# Mutating a nanobody against a bacterial GIY-YIG nuclease family protein

The target is a GIY-YIG nuclease family protein from bacteria.

Target sequence: MVPCSPSVRPVRLDCVHRCCDRVFQVSDKYYVYILRAIGDPDRTYMGLTTDVDRRIAEHNSGSQMHTKRYVPWELLTYVVFSEKRKATDFEKYLKSSSGRAFMKKRLL

Starting nanobody sequence: QVQLQESGGGLVQAGGSLRLSCAASGSISDDYMMTWYRQAPGKQREWVATMDDYGNLYYASSVEGRFTLSRDNAKNTVYLQMNSLKPEDTAVYYCNLRRLLDHYWGQGTQVTVSS

Predicted complex (target, then binder):
């Protein structure tokens, strides 16, 4: 008798054919990140991505209109979310006047 | 863990040349951004030059045309060739490796350019 569970269990056993475990997909992470221009430390840029490493490289390649003038950029910080909507809501907040004040006091 | 060792500093006459090295322990391949900073006594640390993880090179305007970055992946070492040195280049030079929020600093190497 083989119970299937979408959990992380131990279906490696006899229960267990691997069918129970293999259903589970890794959930994505959503990063609201802040960059600082290395040559102009007062200049920052904020964005949202699922891959911070690649996104920084894209900015530094000079292909991104809003950031190409101030290359190179370095990662200053990020906040990670498990749900995309929460990340987009936070990015929107940080772009508001109150969010910018919070960012300057707590994140920068 | 990555550890950095800078070398190549010293005393040189104005107009002279030095080559700084920043050697890293362990394998860091080409996925780190490498930056040189410098700091003169009583002054804020100043950006000098950066090699990004694609190999693109960036220089502060005060050193462009005189300083050149290069890399030897086999030795896990980045070099800063400094030509046409001026007294205002006198500082402690630091290398910095950065990947995401991980970053590593060396202890610094002194460069002194006498007039």
């Amino acid at each position: 008798m083989v119970p299937c569970s979408p959990s992380v269990r131990p279906v490696r056993l006899d229960c267990v054919h691997r069918c129970c475990d293999r259903v589970f997909q890794v959930s994505d992470k959503y990063y609201v990140y802040i960059l600082r221009a290395i040559g102009d430390p007062d200049r920052t840029y904020m964005g949202l991505t699922t891959d911070v490493d690649r996104r920084i490289a894209e900015h530094n390649s000079g292909s991104q209109m809003h950031t190409k003038r101030y290359v190179p950029w370095e990662l200053l910080t990020y906040v990670v979310f498990s749900e995309k909507r929460k990340a987009t809501d936070f990015e929107k907040y940080l772009k508001s006047s109150s969010g910018r004040a919070f960012m300057k006091k707590r994140l920068l | 863990q990555v550890q950095l060792q800078e070398s190549g500093g010293g005393l040189v006459q104005a107009g002279g040349s030095l080559r700084l090295s920043c050697a890293a322990s362990g394998s860091i391949s080409d996925d780190y951004m490498m930056t040189w900073y410098r700091q003169a006594p009583g002054k804020q640390r100043e950006w000098v030059a950066t090699m990004d993880d694609y190999g693109n090179l960036y220089y502060a305007s005060s050193v462009e045309g005189r300083f050149t970055l290069s890399r030897d992946n086999a030795k896990n070492t980045v070099y800063l060739q400094m030509n046409s040195l001026k007294p205002e280049d006198t500082a402690v030079y630091y290398c910095n490796l950065r990947r995401l929020l991980d970053h590593y600093w060396g202890q610094g190497t002194q460069v002194t350019v006498s007039s």

All structures and binding effects described here are computed predictions, not measurements.

## Candidate 1: D52N + R98L

How would you characterise the binding outcome of D52N + R98L?

Prediction: Greatly impaired binding. In the starting binder, D52 in CDR2 grazes target N60, while R98 in CDR3 lies against target E74, forms a salt bridge with it and hydrogen-bonds to the target's L75 backbone. Leucine can make neither polar bond, which may explain why the candidate cannot be placed reliably, although D52N could contribute. The starting design remains the current lead.

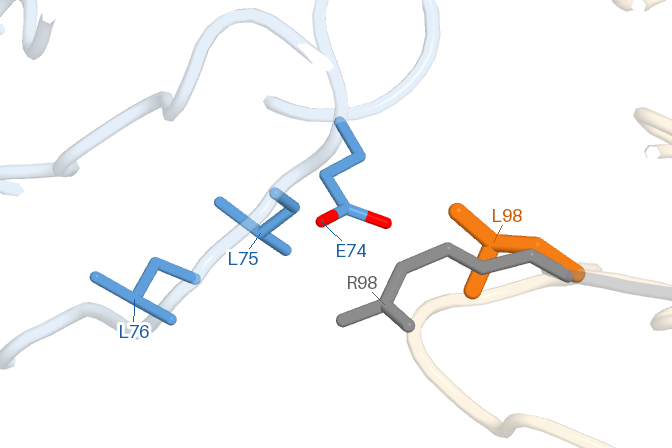
R98L laid onto the earlier pose, with the old side chain gray, the new one orange and target E74, L75 and L76 blue. The close-ups each come from a single predicted structure, whose polar contacts are dashed; a bond that most other predictions lack is treated as absent in the text.

## Candidate 2: M33H

What is the binding consequence of M33H?

Prediction: Decline, and a steep one. Binder M33 in CDR1 only brushes target I38, N60 and W73, yet with histidine no convincing complex emerges. A rigid, polar ring may suit this spot less than a flexible, nonpolar chain. The mutation is dropped.

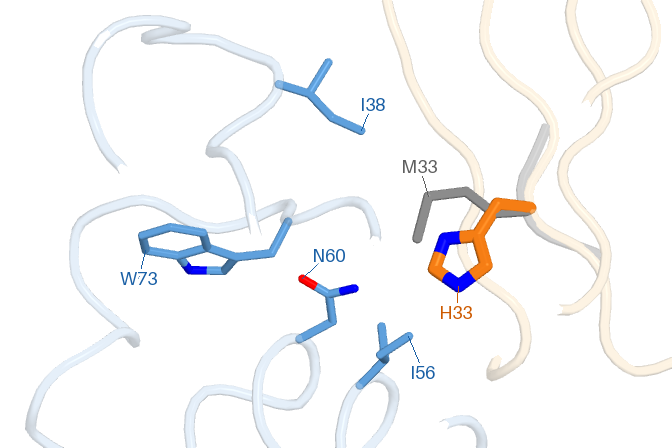
M33H laid onto the earlier pose, with target I38, I56, N60 and W73.

## Candidate 3: Y54R + L101T

What's the binding verdict on Y54R + L101T?

Prediction: Unfavorable, with much weaker binding. In the current lead, Y54 in CDR2 rests on target A57, and L101 in CDR3 sits against target L75 and Y78. Both replacements bring more polar groups to nonpolar contacts, so either could account for the candidate's uncertain placement. Neither is kept.

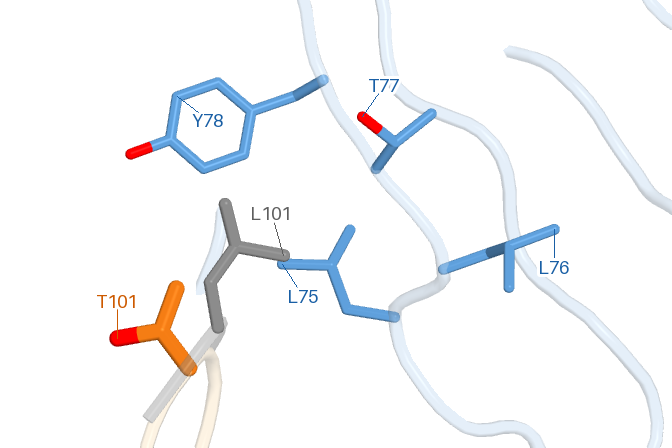
L101T beside target L75, L76, T77 and Y78.

## Candidate 4: D52N + Y58L

Is D52N + Y58L likely to hurt the interaction with the target?

Prediction: No, it probably stays about the same. At binder position 58 in CDR2, leucine preserves tyrosine's contact with target V71 and P72 but loses its hydrogen bond to the target's N60 backbone. Binder N52 now bonds to that backbone, possibly compensating.

Elsewhere, binder Y54 meets target S61 and binder N56 hydrogen-bonds to its backbone, while binder R98 loses its bond to target L75. The current lead stands.

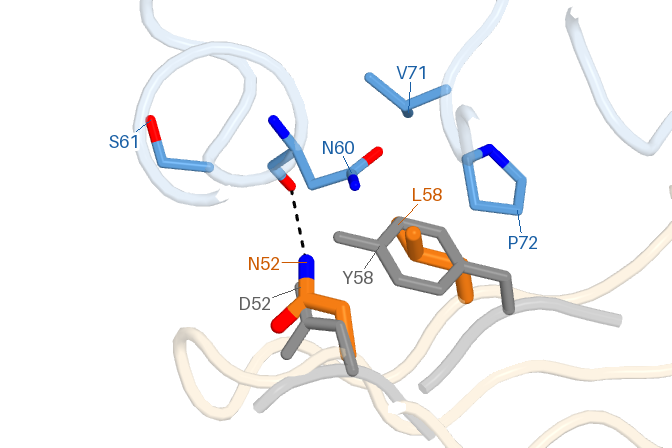
Y58L and D52N with target N60, S61, V71 and P72.

## Candidate 5: L101M

Is L101M predicted to strengthen or weaken binding?

Prediction: It weakens binding sharply. Binder L101 nestles against target L75 and Y78, and with methionine there is no dependable pose. Both side chains are hydrophobic, which suggests that leucine's branched shape and size matter here. Leucine stays.

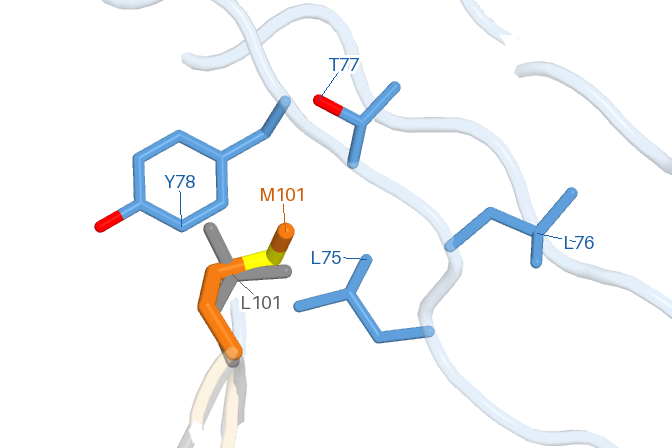
L101M next to target L75, L76, T77 and Y78.

## Candidate 6: D52L + R99Y

How would you characterise the binding outcome of D52L + R99Y?

Prediction: Impaired binding. Binder R99 in CDR3 forms a salt bridge with target D53, which neutral tyrosine cannot reproduce. D52L also puts a nonpolar group near polar target N60. The candidate's placement is unclear, the two effects cannot be separated, and the pair is discarded.

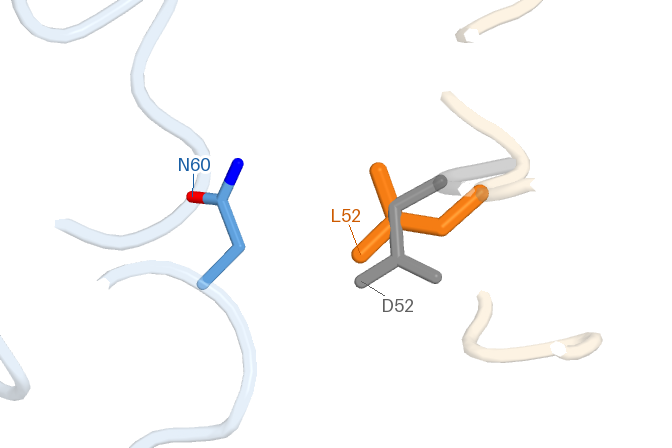
D52L laid onto the earlier pose, near target N60.

## Candidate 7: D31H

What is the binding consequence of D31H?

Prediction: Improvement. Neither aspartate nor histidine at this CDR1 position touches the target consistently, so contacts do not explain the gain. Removing a negative charge may ease the approach to a site containing target D53 and E74. This candidate becomes the current lead.

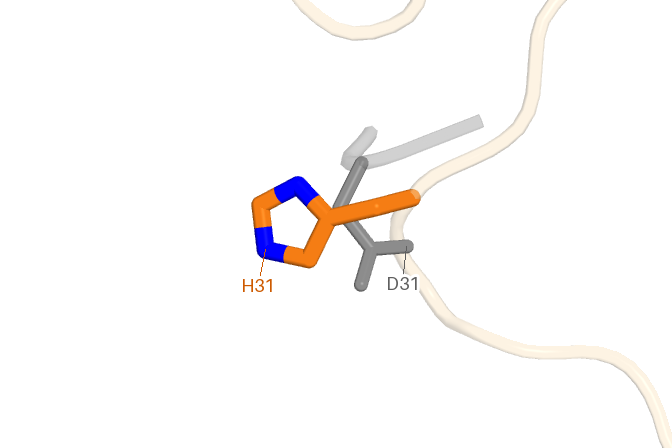
D31H, with no target residue close enough to be drawn.

## Candidate 8: T35L + Y58D

What's the binding verdict on T35L + Y58D?

Prediction: Unfavorable, with far weaker binding. Binder T35 just reaches target I38, and leucine adds bulk there. Y58D swaps the ring lying on target V71 and P72 for a short, charged group that is unlikely to keep the bond to target N60. Either change could be why no reliable complex appears, and neither carries forward.

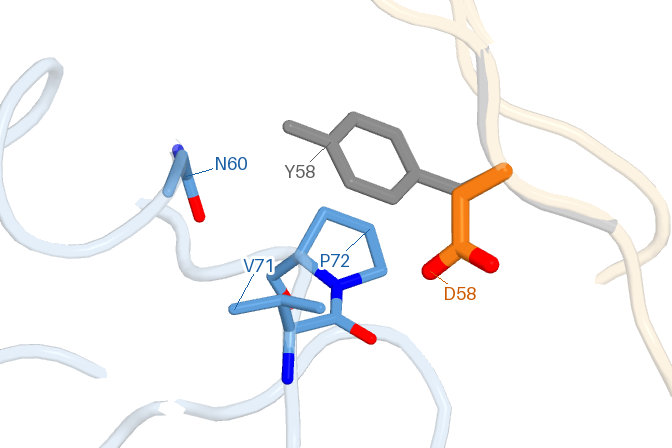
Y58D laid onto the earlier pose, with target N60, V71 and P72.

## Candidate 9: T50Y + R98L

Is T50Y + R98L likely to hurt the interaction with the target?

Prediction: Yes, severely. Binder T50 in CDR2 sits against target P72, where tyrosine may be too large. R98L again removes the group that bonds to target E74 and L75. The candidate has no trustworthy pose from which to apportion blame, and the current lead is unchanged.

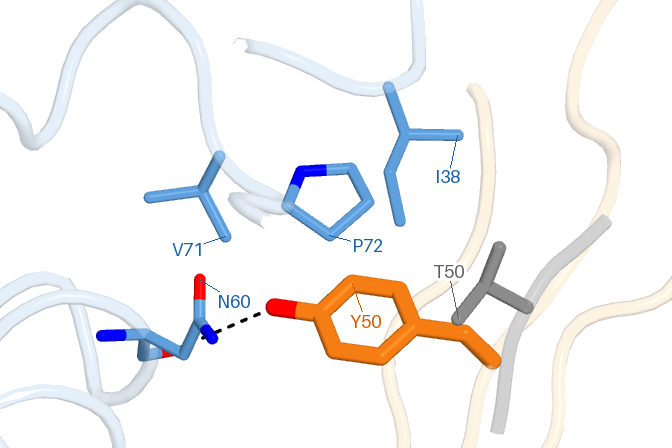
T50Y among target I38, N60, V71 and P72.

## Candidate 10: M33Q + Y58E

Is M33Q + Y58E predicted to strengthen or weaken binding?

Prediction: It weakens binding greatly. Glutamine brings an amide near target I38 and W73, while glutamate puts a charge where tyrosine covers target V71 and P72. The resulting placement is uncertain. Both spots plausibly prefer hydrophobic side chains, though neither mutation is tested alone. Both are set aside.

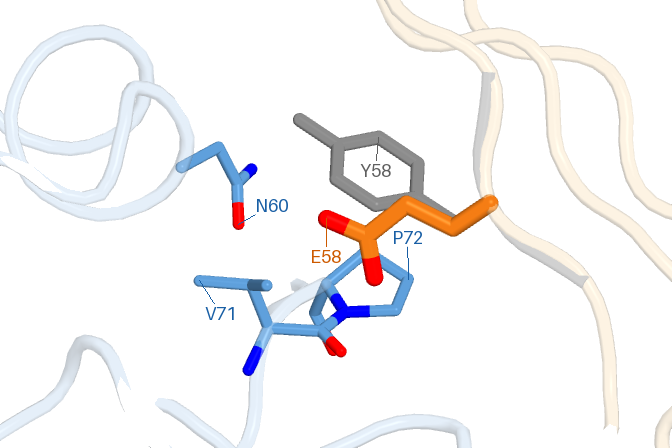
Y58E laid onto the earlier pose, with target N60, V71 and P72.

## Candidate 11: M33H + R99H

How would you characterise the binding outcome of M33H + R99H?

Prediction: Severely impaired binding. Binder H33 only skims target I56, N60 and W73. Binder H99 offers target D53 a hydrogen bond in place of arginine's salt bridge, and binder L100 gains contact with target V52. Losing the charge pair may hurt, but M33H alone is already predicted to be very damaging, so the cost of R99H is unclear. The current lead stays.

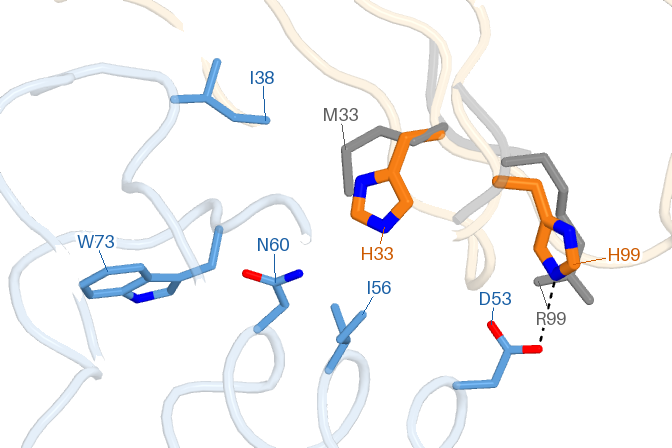
M33H and R99H with target I38, D53, I56, N60 and W73.

## Candidate 12: Y54F + R98Y

What is the binding consequence of Y54F + R98Y?

Prediction: Decline, by a wide margin. Y54F retains the ring that meets target A57, whereas R98Y removes the charge paired with target E74. That makes R98Y the likelier cause, but this is an inference, since the mutations come together and the complex cannot be modelled with confidence. Neither is retained.

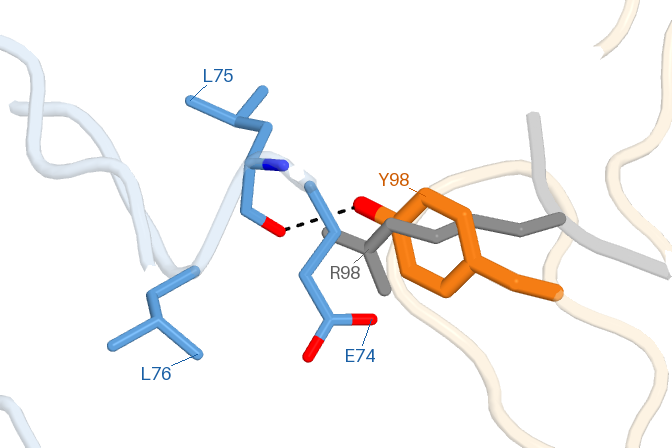
R98Y beside target E74, L75 and L76.

## Candidate 13: D30G + M33L

What's the binding verdict on D30G + M33L?

Prediction: Favorable, with stronger binding. Binder L33 settles against target E74, where methionine makes only glancing contacts with other residues. Binder G30 lightly touches target D53, whereas aspartate has no steady partner.

Binder H31 now lies against target D53 and A57 and makes a backbone hydrogen bond to the former. Binder Y54 leaves target A57, and the binder's own D53 no longer sits near the like charge of target D53. Glycine's flexibility, the lost charge or leucine's fit could each help CDR1 engage. Both mutations join the current lead.

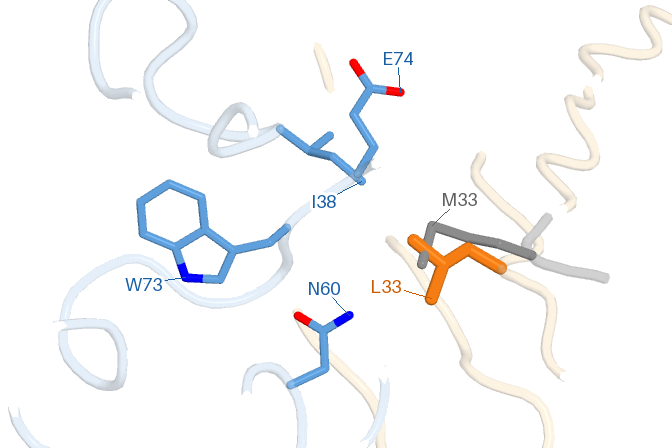
M33L with target I38, N60, W73 and E74.

## Candidate 14: D53S

Is the binder mutation D53S likely to hurt the interaction with the target?

Prediction: No, it should help. Neither side chain holds a steady target contact, so the effect seems indirect. Binder H31 shifts its packing from target D53 to I56, and binder Y54 regains target A57. Less negative charge facing acidic target residues is again a plausible reason. The current lead takes on D53S.

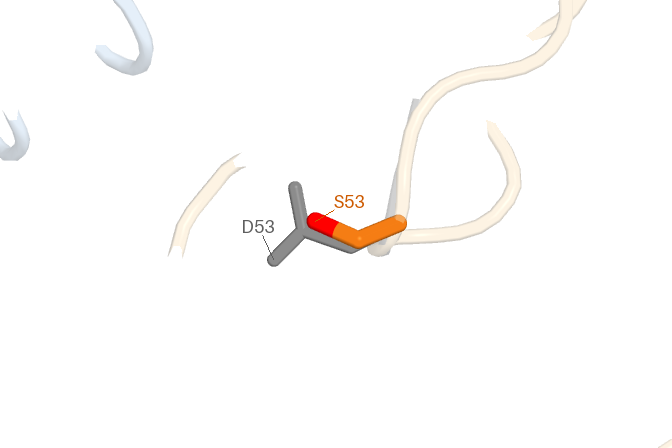
Binder D53S, with no target residue near enough to be drawn.

## Candidate 15: D52T + R98K

Is D52T + R98K predicted to strengthen or weaken binding?

Prediction: It strengthens binding. Binder K98 keeps the packing and salt bridge with target E74 but gives up the hydrogen bond to target L75. Binder T52 brushes target N60, where aspartate in the current lead has no steady contact, and binder L100 loses target V52.

These contacts do not readily explain the gain, though shedding another aspartate may help. Compared with the leucine and tyrosine variants, this one suggests that position 98 needs its charge more than its backbone bond. Both mutations are kept.

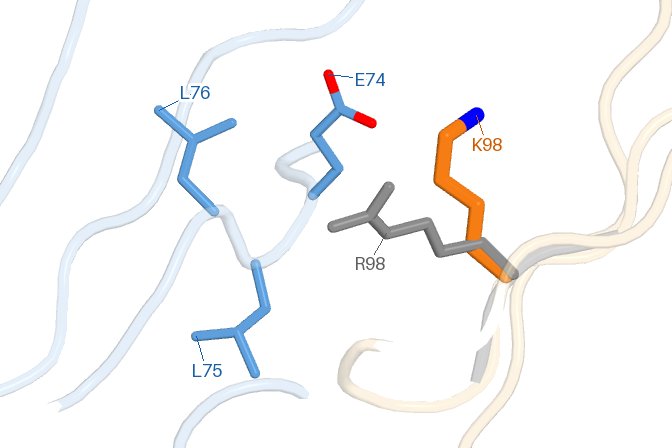
R98K beside target E74, L75 and L76.

## Candidate 16: N56H + H103R

How would you characterise the binding outcome of N56H + H103R?

Prediction: Essentially unchanged binding. Binder H56 rests on target S61, which asparagine only grazes. Binder R103 replaces light contact with target E74 and L75 with a salt bridge to E74, but also nears positive target R36. Binder K98 loses its own bridge to target E74 while bonding to the L75 backbone, and binder L100 regains target V52. Gains and losses appear to cancel, and the current lead stands.

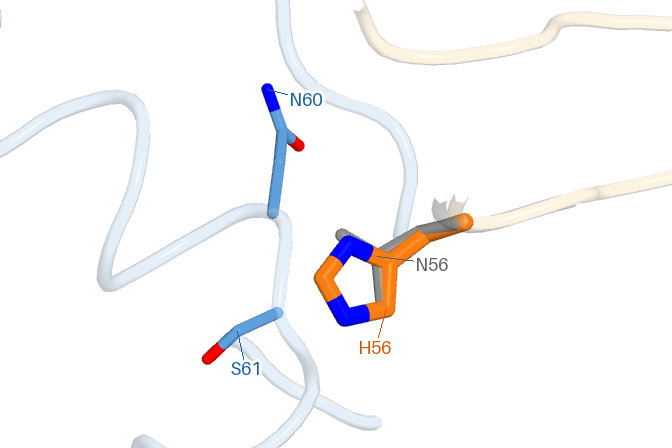
N56H near target N60 and S61.

## The best design

Candidate 15 is the best overall, carrying D30G + D31H + M33L + D52T + D53S + R98K. It is predicted to bind far better than the starting nanobody, with a confidently modelled interface.

Final sequence: QVQLQESGGGLVQAGGSLRLSCAASGSISGHYLMTWYRQAPGKQREWVATMTSYGNLYYASSVEGRFTLSRDNAKNTVYLQMNSLKPEDTAVYYCNLKRLLDHYWGQGTQVTVSS

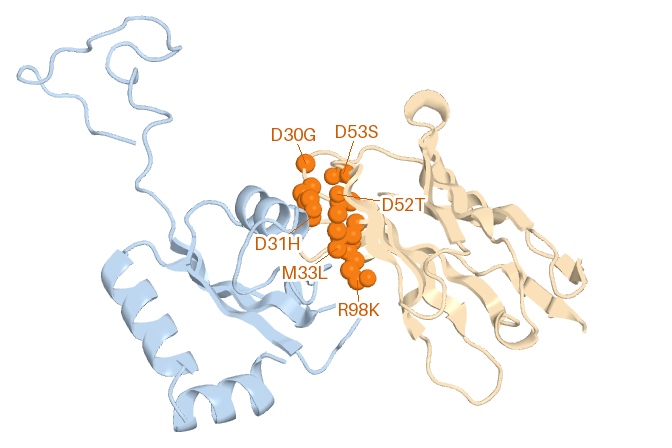
The whole final complex, with the target pale blue, the binder pale orange and side chains that differ from the start as orange spheres.

## What this target wants from a binder

The predictions favor positive side chains opposite the target's acids: binder K98 at target E74, and binder R99 at target D53. They also favor fewer acids in CDR1 and CDR2, since every improvement removes an aspartate, although removing one does not guarantee a gain.

Nonpolar contacts carry much of the remaining interface. Binder L100 and L101 cover target L75, with L101 also reaching target Y78. Framework Y37 and W47 meet target I38, while binder W47, T50 and Y58 surround target P72. Binder H31 and Y54 rest on the target helix at A57. Position 33 appears to suit a nonpolar, aliphatic chain, and position 58 a hydrophobic one, with leucine tolerated alongside D52N.

The predictions argue most directly against histidine at binder position 33 and methionine at 101. Paired mutations also suggest avoiding acids at 58 and the loss of positive charge at 98 or 99.